Biochemist: The target is an HNH endonuclease signature motif containing protein from Enterobacter.

Target sequence: MEYFKQTQYENYEVSNYGTVRNTKNGKVLEGGISKSSGYRKVSLSVGNKGSKKTVTHEVHRLVAETFLGQHKGLVVDHIDDNPLNNEVSNLRWITQSENILKAKRK

Starting binder: QSEEERDRELAERPEPGPLPESLPEAERARINEAIFEELLGAARRLARRGERDTPRYHRAMTLVITIRDRIDAQ

A model of the two together, with the target as the first chain:
């Protein structure tokens, strides 16, 4: 079952499966895949009418921040090493040291 | 009791009620974080065992979300 939860961005929700939607118009944001990182990202319109700015956010970070709490200074890890599997049960907050160590073991 | 049986039992339990306000805030936060981590671990193990699309997994995730909301609301 898919659950949507309010993100830190007023008009955007994200689901436990990594689906991002605009709450004002109900539209789902497909986003794109970063060629440099391999991560899925979305472009969000933030700010007041007449001052709107586009913010790009990685979907896996948005899911983790919304469902697993904010953890300043940590990075979000894909447990199965699939950077497109943004289901919350596949995500965890880890230290930068642990992330570097994981990358070296591969 | 096996880890698998514990995971299923946790997913089938009634939603835990709020902790007593008589407990210090720091202690309530610590207990809720422990509950959150236990439920999240169970949900992860259920997903790895192929139960990602089952009522048990979805209930575990509902409990995870509920406890996180309590922690964040403090």
């Amino acid at each position: 079952m898919e659950y949507f939860k309010q993100t830190q961005y007023e008009n955007y929700e994200v689901s436990n499966y990594g689906t991002v939607r605009n709450t004002k118009n109900g539209k789902v944001l497909e986003g794109g895949i970063s060629k440099s990182s391999g991560y899925r990202k979305v472009s969000l319109s933030v700010g007041n009418k007449g001052s709107k700015k586009t913010v790009t956010h990685e979907v896996h970070r948005l899911v983790a921040e919304t469902f697993l709490g904010q953890h300043k200074g940590l990075v979000v890890d894909h447990i199965d090493d699939n950077p497109l599997n943004n289901e919350v049960s596949n995500l965890r907050w880890i230290t930068q040291s642990e992330n570097i160590l994981k990358a070296k073991r591969k | 009791q096996s880890e698998e049986e514990r995971d299923r039992e946790l997913a089938e339990r009634p939603e835990p009620g709020p902790l007593p306000e008589s407990l210090p805030e720091a202690e309530r936060a610590r207990i809720n974080e422990a509950i959150f981590e236990e439920l999240l671990g169970a949900a992860r193990r259920l997903a790895r065992r192929g139960e990602r699309d089952t009522p048990r997994y979805h209930r575990a995730m509902t409990l995870v979300i509920t406890i996180r909301d309590r922690i964040d609301a403090q």

Structural biologist: However plausible, the structures and binding effects discussed here are predictions, not measurements.

Biochemist: Binder R44 rests against target I79 and S89 and hydrogen-bonds to the L91 backbone. What is your best estimate: does R44F strengthen, weaken or preserve binding?

Structural biologist: Weakens, by this estimate. The binder can no longer be placed reliably, perhaps because a phenylalanine side chain cannot supply that hydrogen bond. The starting design remains the template, our best so far.

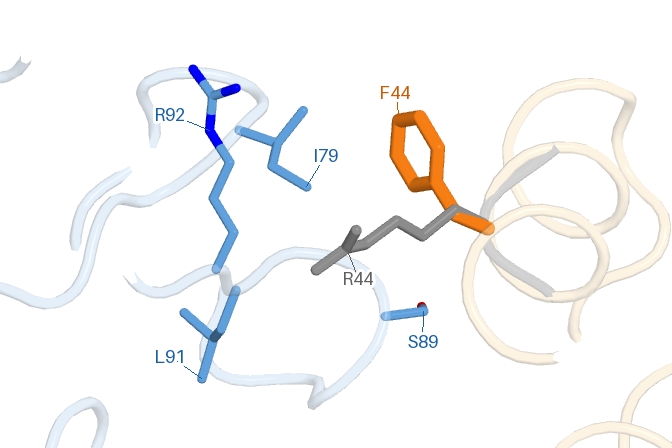
R44F overlaid on the earlier pose, with the old side chain gray, the new one orange and target I79, S89, L91 and R92 blue. Each close-up shows one of several predicted models, with close polar atoms joined by dashes; the text counts only contacts that most of the models share.

Biochemist: Binder I65 lies against target Y3 and F67. Would the I65V variant be expected to bind less well than the template?

Structural biologist: Yes, weaker binding is predicted, with no clear docking position. Valine is one carbon smaller and may fall short of those aromatic rings.

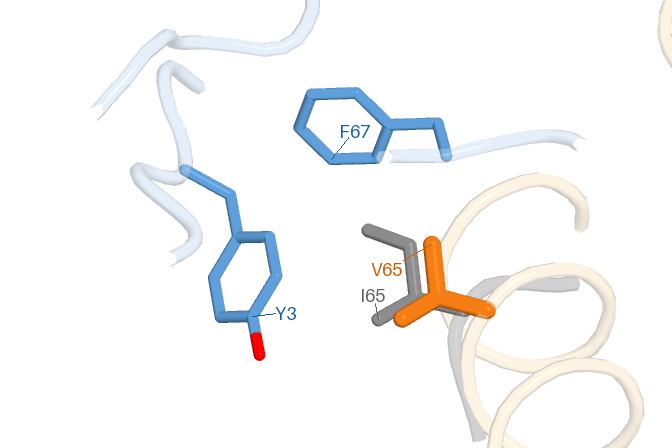
I65V beside target Y3 and F67.

Biochemist: Binder H58 touches target M1 and Y17 and hydrogen-bonds to the M1 backbone. Briefly: H58F and binding?

Structural biologist: Impairs it, in the prediction, and the placement becomes uncertain. Phenylalanine keeps a ring but lacks histidine's hydrogen-bonding nitrogens, which may matter here.

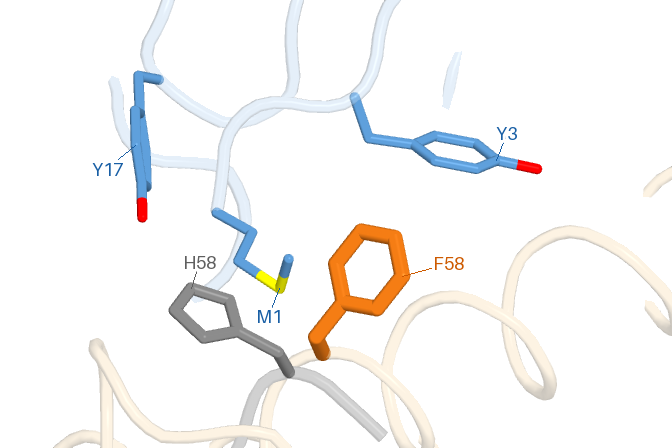
H58F with target M1, Y3 and Y17.

Biochemist: Binder M61 contacts target V88. Does M61L sacrifice predicted binding strength?

Structural biologist: No, predicted strength improves greatly. L61 meets target Y3 and N16 as well as V88. Binder H58 also gains contact with target Y3, while binder Y57 loses its hydrogen bond to target S89. Branched, less flexible leucine probably fits this largely nonpolar patch more snugly. This variant becomes the template.

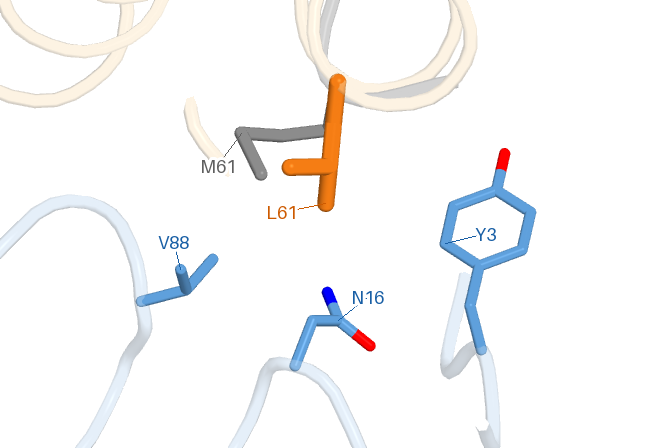
M61L among target Y3, N16 and V88.

Biochemist: Binder D69 forms a salt bridge with target K5. What happens when the binder carries D69Y?

Structural biologist: Predicted binding deteriorates sharply, and no dependable arrangement emerges. Tyrosine is bulky and neutral, so losing the charge pair is a likely cause.

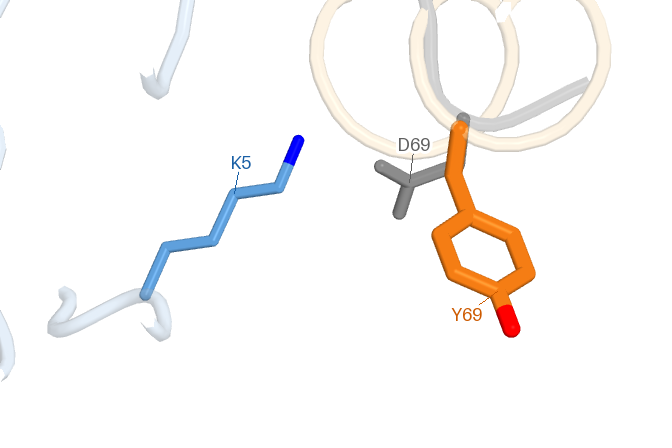
D69Y near target K5.

Biochemist: Binder D53, in a loop, only grazes target Y17. Explain what D53Y does to binding.

Structural biologist: It impairs predicted binding severely. Yet Y53 settles against target Y17, and the backbone of binder R52 gains a hydrogen bond to that same residue. These added contacts do not explain the loss.

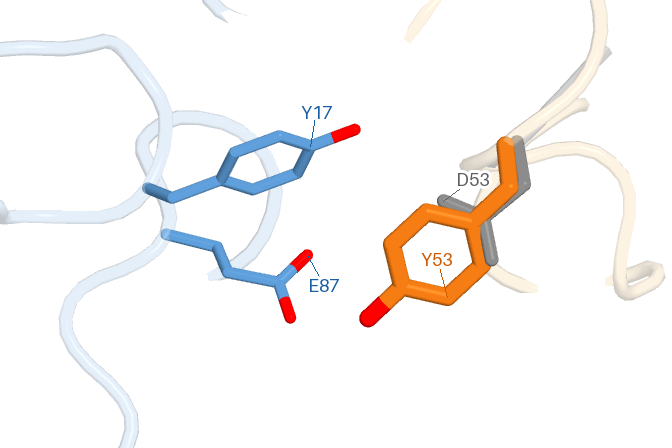
D53Y with target Y17 and E87.

Biochemist: Binder A29, in helix 2, makes no lasting target contact. Would you estimate that A29E strengthens, weakens or preserves binding?

Structural biologist: Roughly preserves it, by this estimate. Glutamate also stays clear of the target, which probably explains the tolerance. The substitution is not carried forward.

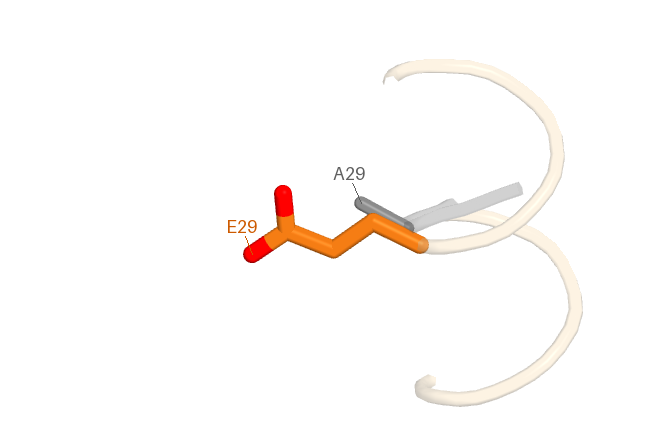
A29E, with no target residue close enough to draw.

Biochemist: Binder T62 hydrogen-bonds to target Y3. Would weaker binding be expected from T62V?

Structural biologist: No, comparable binding is predicted. Similarly sized valine leans on target Y3, while binder L61 loses contact with target V88. Nonpolar contact may compensate for the hydrogen bond. The template keeps T62.

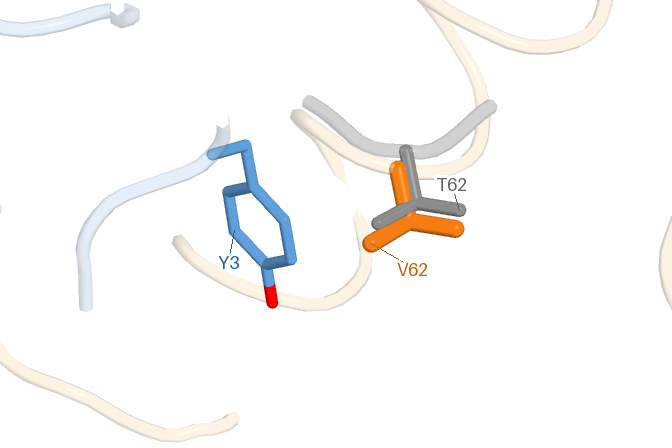
T62V beside target Y3.

Biochemist: Binder L61 sits among target Y3, N16 and V88. Briefly: L61R and binding?

Structural biologist: Impairs it greatly, as modelled, leaving no convincing bound position. A long, charged side chain probably suits this largely nonpolar patch poorly.

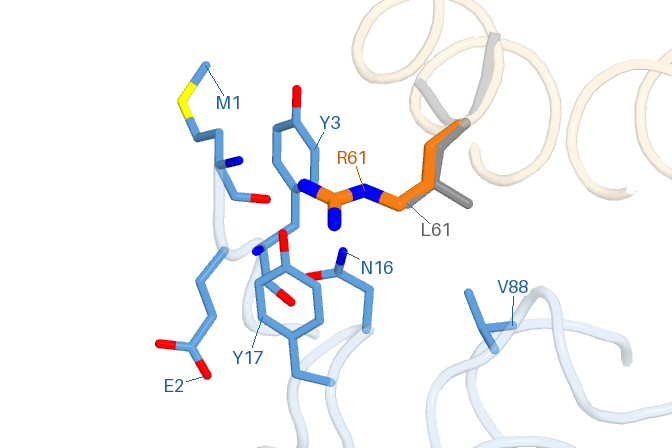
L61R overlaid on the earlier pose, near target residues including Y3, N16 and V88.

Biochemist: Binder F36, in helix 2, presses against target L68. Does F36Q sacrifice modelled binding strength?

Structural biologist: Yes, much of the predicted strength is sacrificed, and the docking is uncertain. Polar glutamine is presumably a poor partner for the target's leucine.

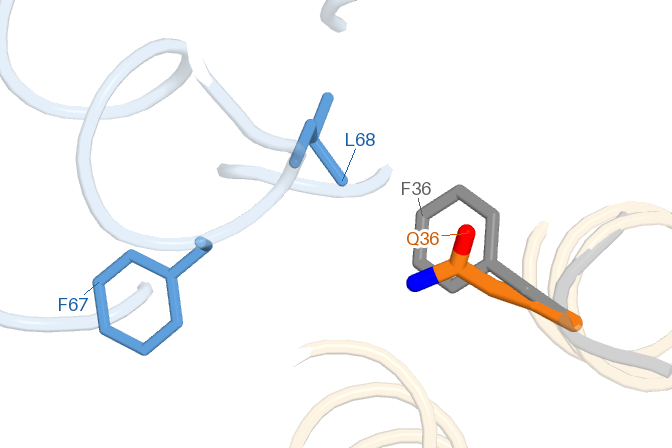
F36Q overlaid on the earlier pose, with target F67 and L68.

Biochemist: At that same contact between binder F36 and target L68, what happens with F36L?

Structural biologist: Binding is expected to deteriorate badly, again without a reliable placement. Hydrophobicity alone seems insufficient; the ring's reach or flat face may be needed.

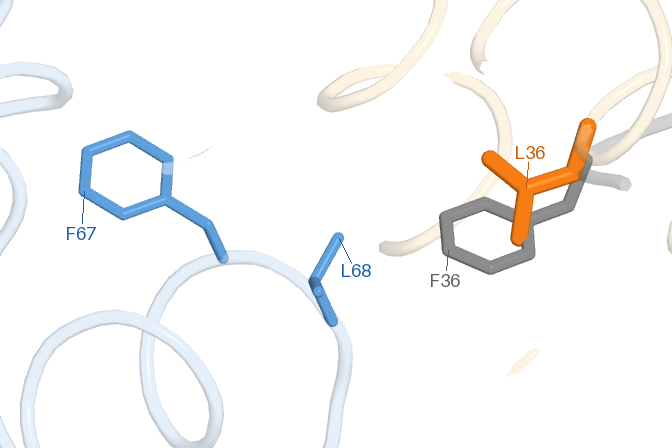
F36L beside target F67 and L68.

Biochemist: In the template, binder R68 lies along target L68 and G69 and hydrogen-bonds to that leucine's backbone. Explain what R68Q does.

Structural biologist: It strongly impairs computed binding, and the complex is poorly defined. Shorter, uncharged glutamine probably cannot cover that surface and reach the backbone as arginine does.

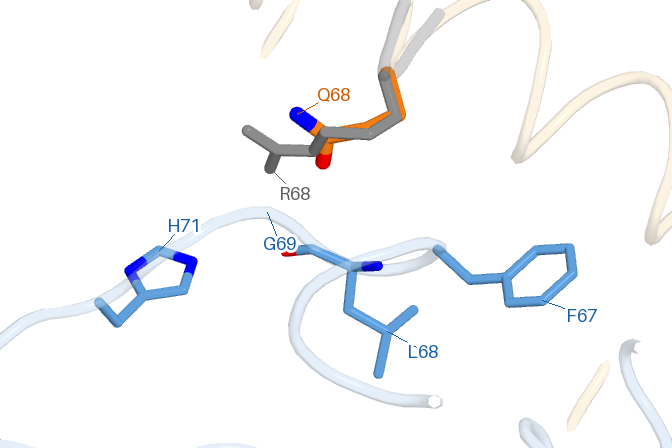
R68Q with target F67, L68, G69 and H71.

Biochemist: Binder Y57 still touches target S89. What is your best estimate of how Y57T affects binding?

Structural biologist: Weakens it greatly, by this estimate, with no trustworthy bound arrangement. Threonine retains a hydroxyl, so the missing bulk and reach of the ring may be responsible.

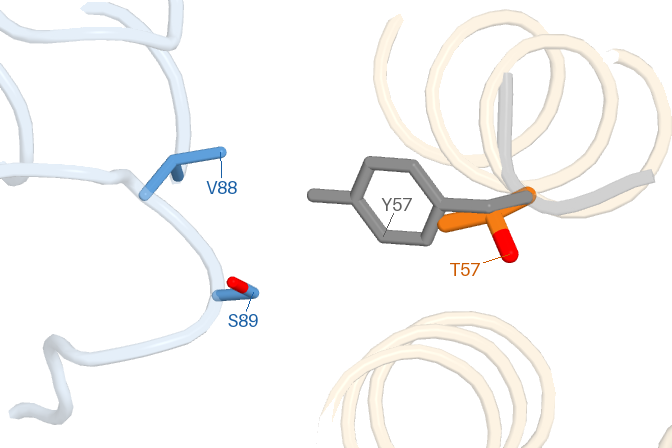
Y57T overlaid on the earlier pose, with target V88 and S89.

Biochemist: Returning to binder L61, against target Y3, N16 and V88, would the L61K variant be expected to bind less well than the template?

Structural biologist: Yes, far weaker binding is predicted, and the binder's position is unresolved. As in the L61R trial, burying a charge here is probably costly.

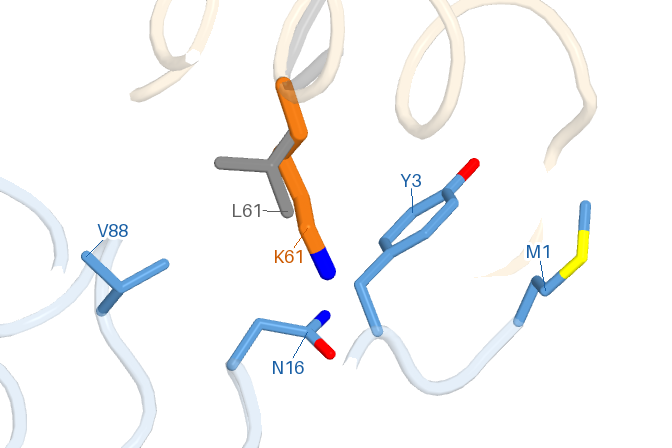
L61K overlaid on the earlier pose, with target M1, Y3, N16 and V88.

Biochemist: Binder R44 still meets target I79, S89 and the L91 backbone. Briefly: R44Y and binding?

Structural biologist: Impairs it, by prediction. The binder shifts, with Y44 touching target R92 and hydrogen-bonding to the target's W93 backbone. Binder R52 trades its salt bridge to target E87 for contact with target I79, and binder L40 leaves target L68. Target S89 gains contact with binder L61 and, through its backbone, a hydrogen bond with binder Y57. The new contacts apparently do not repay those lost, and neither aromatic substitution matches arginine.

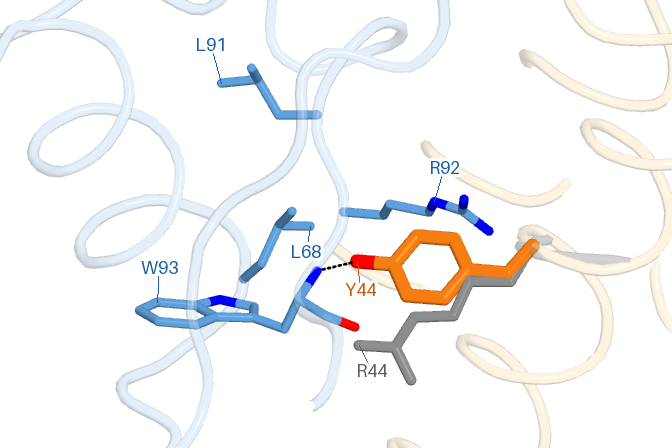
R44Y, with the old binder overlaid on the new pose, beside target L68, L91, R92 and W93.

Biochemist: Binder A43, in helix 2, has no persistent target contact. Does A43L sacrifice computed binding strength?

Structural biologist: No, predicted strength improves. L43 reaches target S89, and binder Y57 regains its hydrogen bond to that serine, although binder H58 and L61 lose contact with target Y3 and V88, respectively. Leucine probably fills space that alanine leaves empty. This becomes the template.

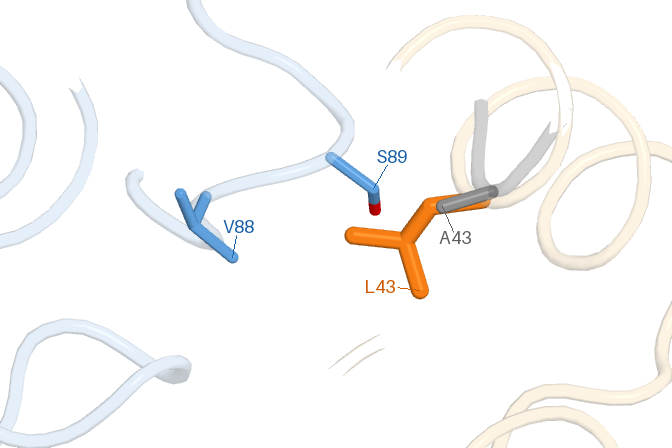
A43L near target V88 and S89.

Biochemist: Binder R56, in helix 3, does not consistently touch the target. What happens when the binder carries R56A?

Structural biologist: Binding is predicted to improve, so this becomes the template. A56 makes no lasting contact either, and binder Y57 loses its hydrogen bond to target S89. The contacts leave the gain unexplained.

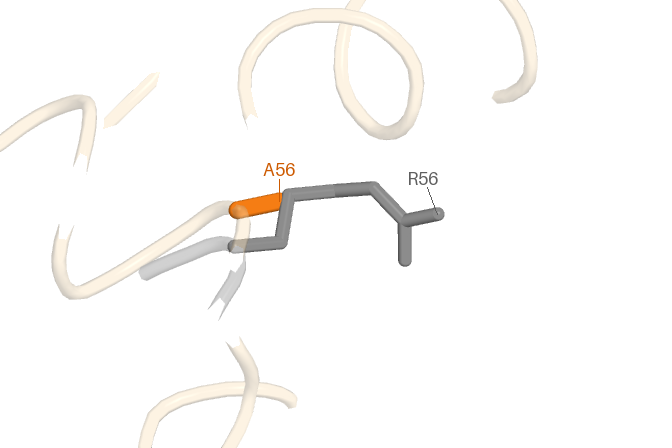
R56A, with no target residue near enough to show.

Biochemist: Which design comes out best overall?

Structural biologist: The one carrying A43L, R56A and M61L, predicted to bind far better than the start and with a confidently modelled interface.

Final binder: QSEEERDRELAERPEPGPLPESLPEAERARINEAIFEELLGALRRLARRGERDTPAYHRALTLVITIRDRIDAQ

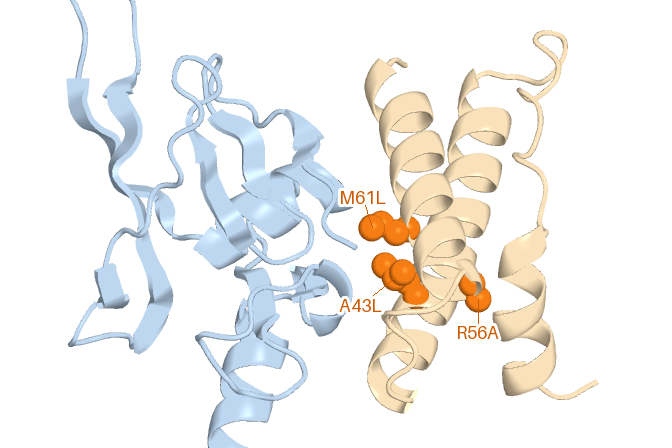
The final complex, with the target pale blue, the binder pale orange and the side chains changed by A43L, R56A and M61L as orange spheres.

Biochemist: What does this target want from a binder?

Structural biologist: The predictions favor well-fitted nonpolar side chains on two binder helices. On helix 2, aromatic F36 and aliphatic L40 cover target L68, while L43 reaches target S89. On helix 3, leucine is the best residue tried at 61, finally resting against target N16, and isoleucine at 65 spans target Y3, K5 and F67.

Around these, they favor specific polar partners: binder R44 for the target's L91 backbone, long R68 along target L68 and G69, acidic D69 opposite target K5, and H58 beside target M1. Binder R52 pairs with target E87, though no trial substitutes it. Tyrosine is preferred to threonine at binder position 57, despite making no steady contact in the final model, and alanine to arginine at 56.

In the binder, the predictions disfavor positive charge at 61, smaller side chains at 36, 65 and 68, and the aromatic substitutions tried at 44, 53, 58 and 69. Extra contacts alone do not ensure better predicted binding.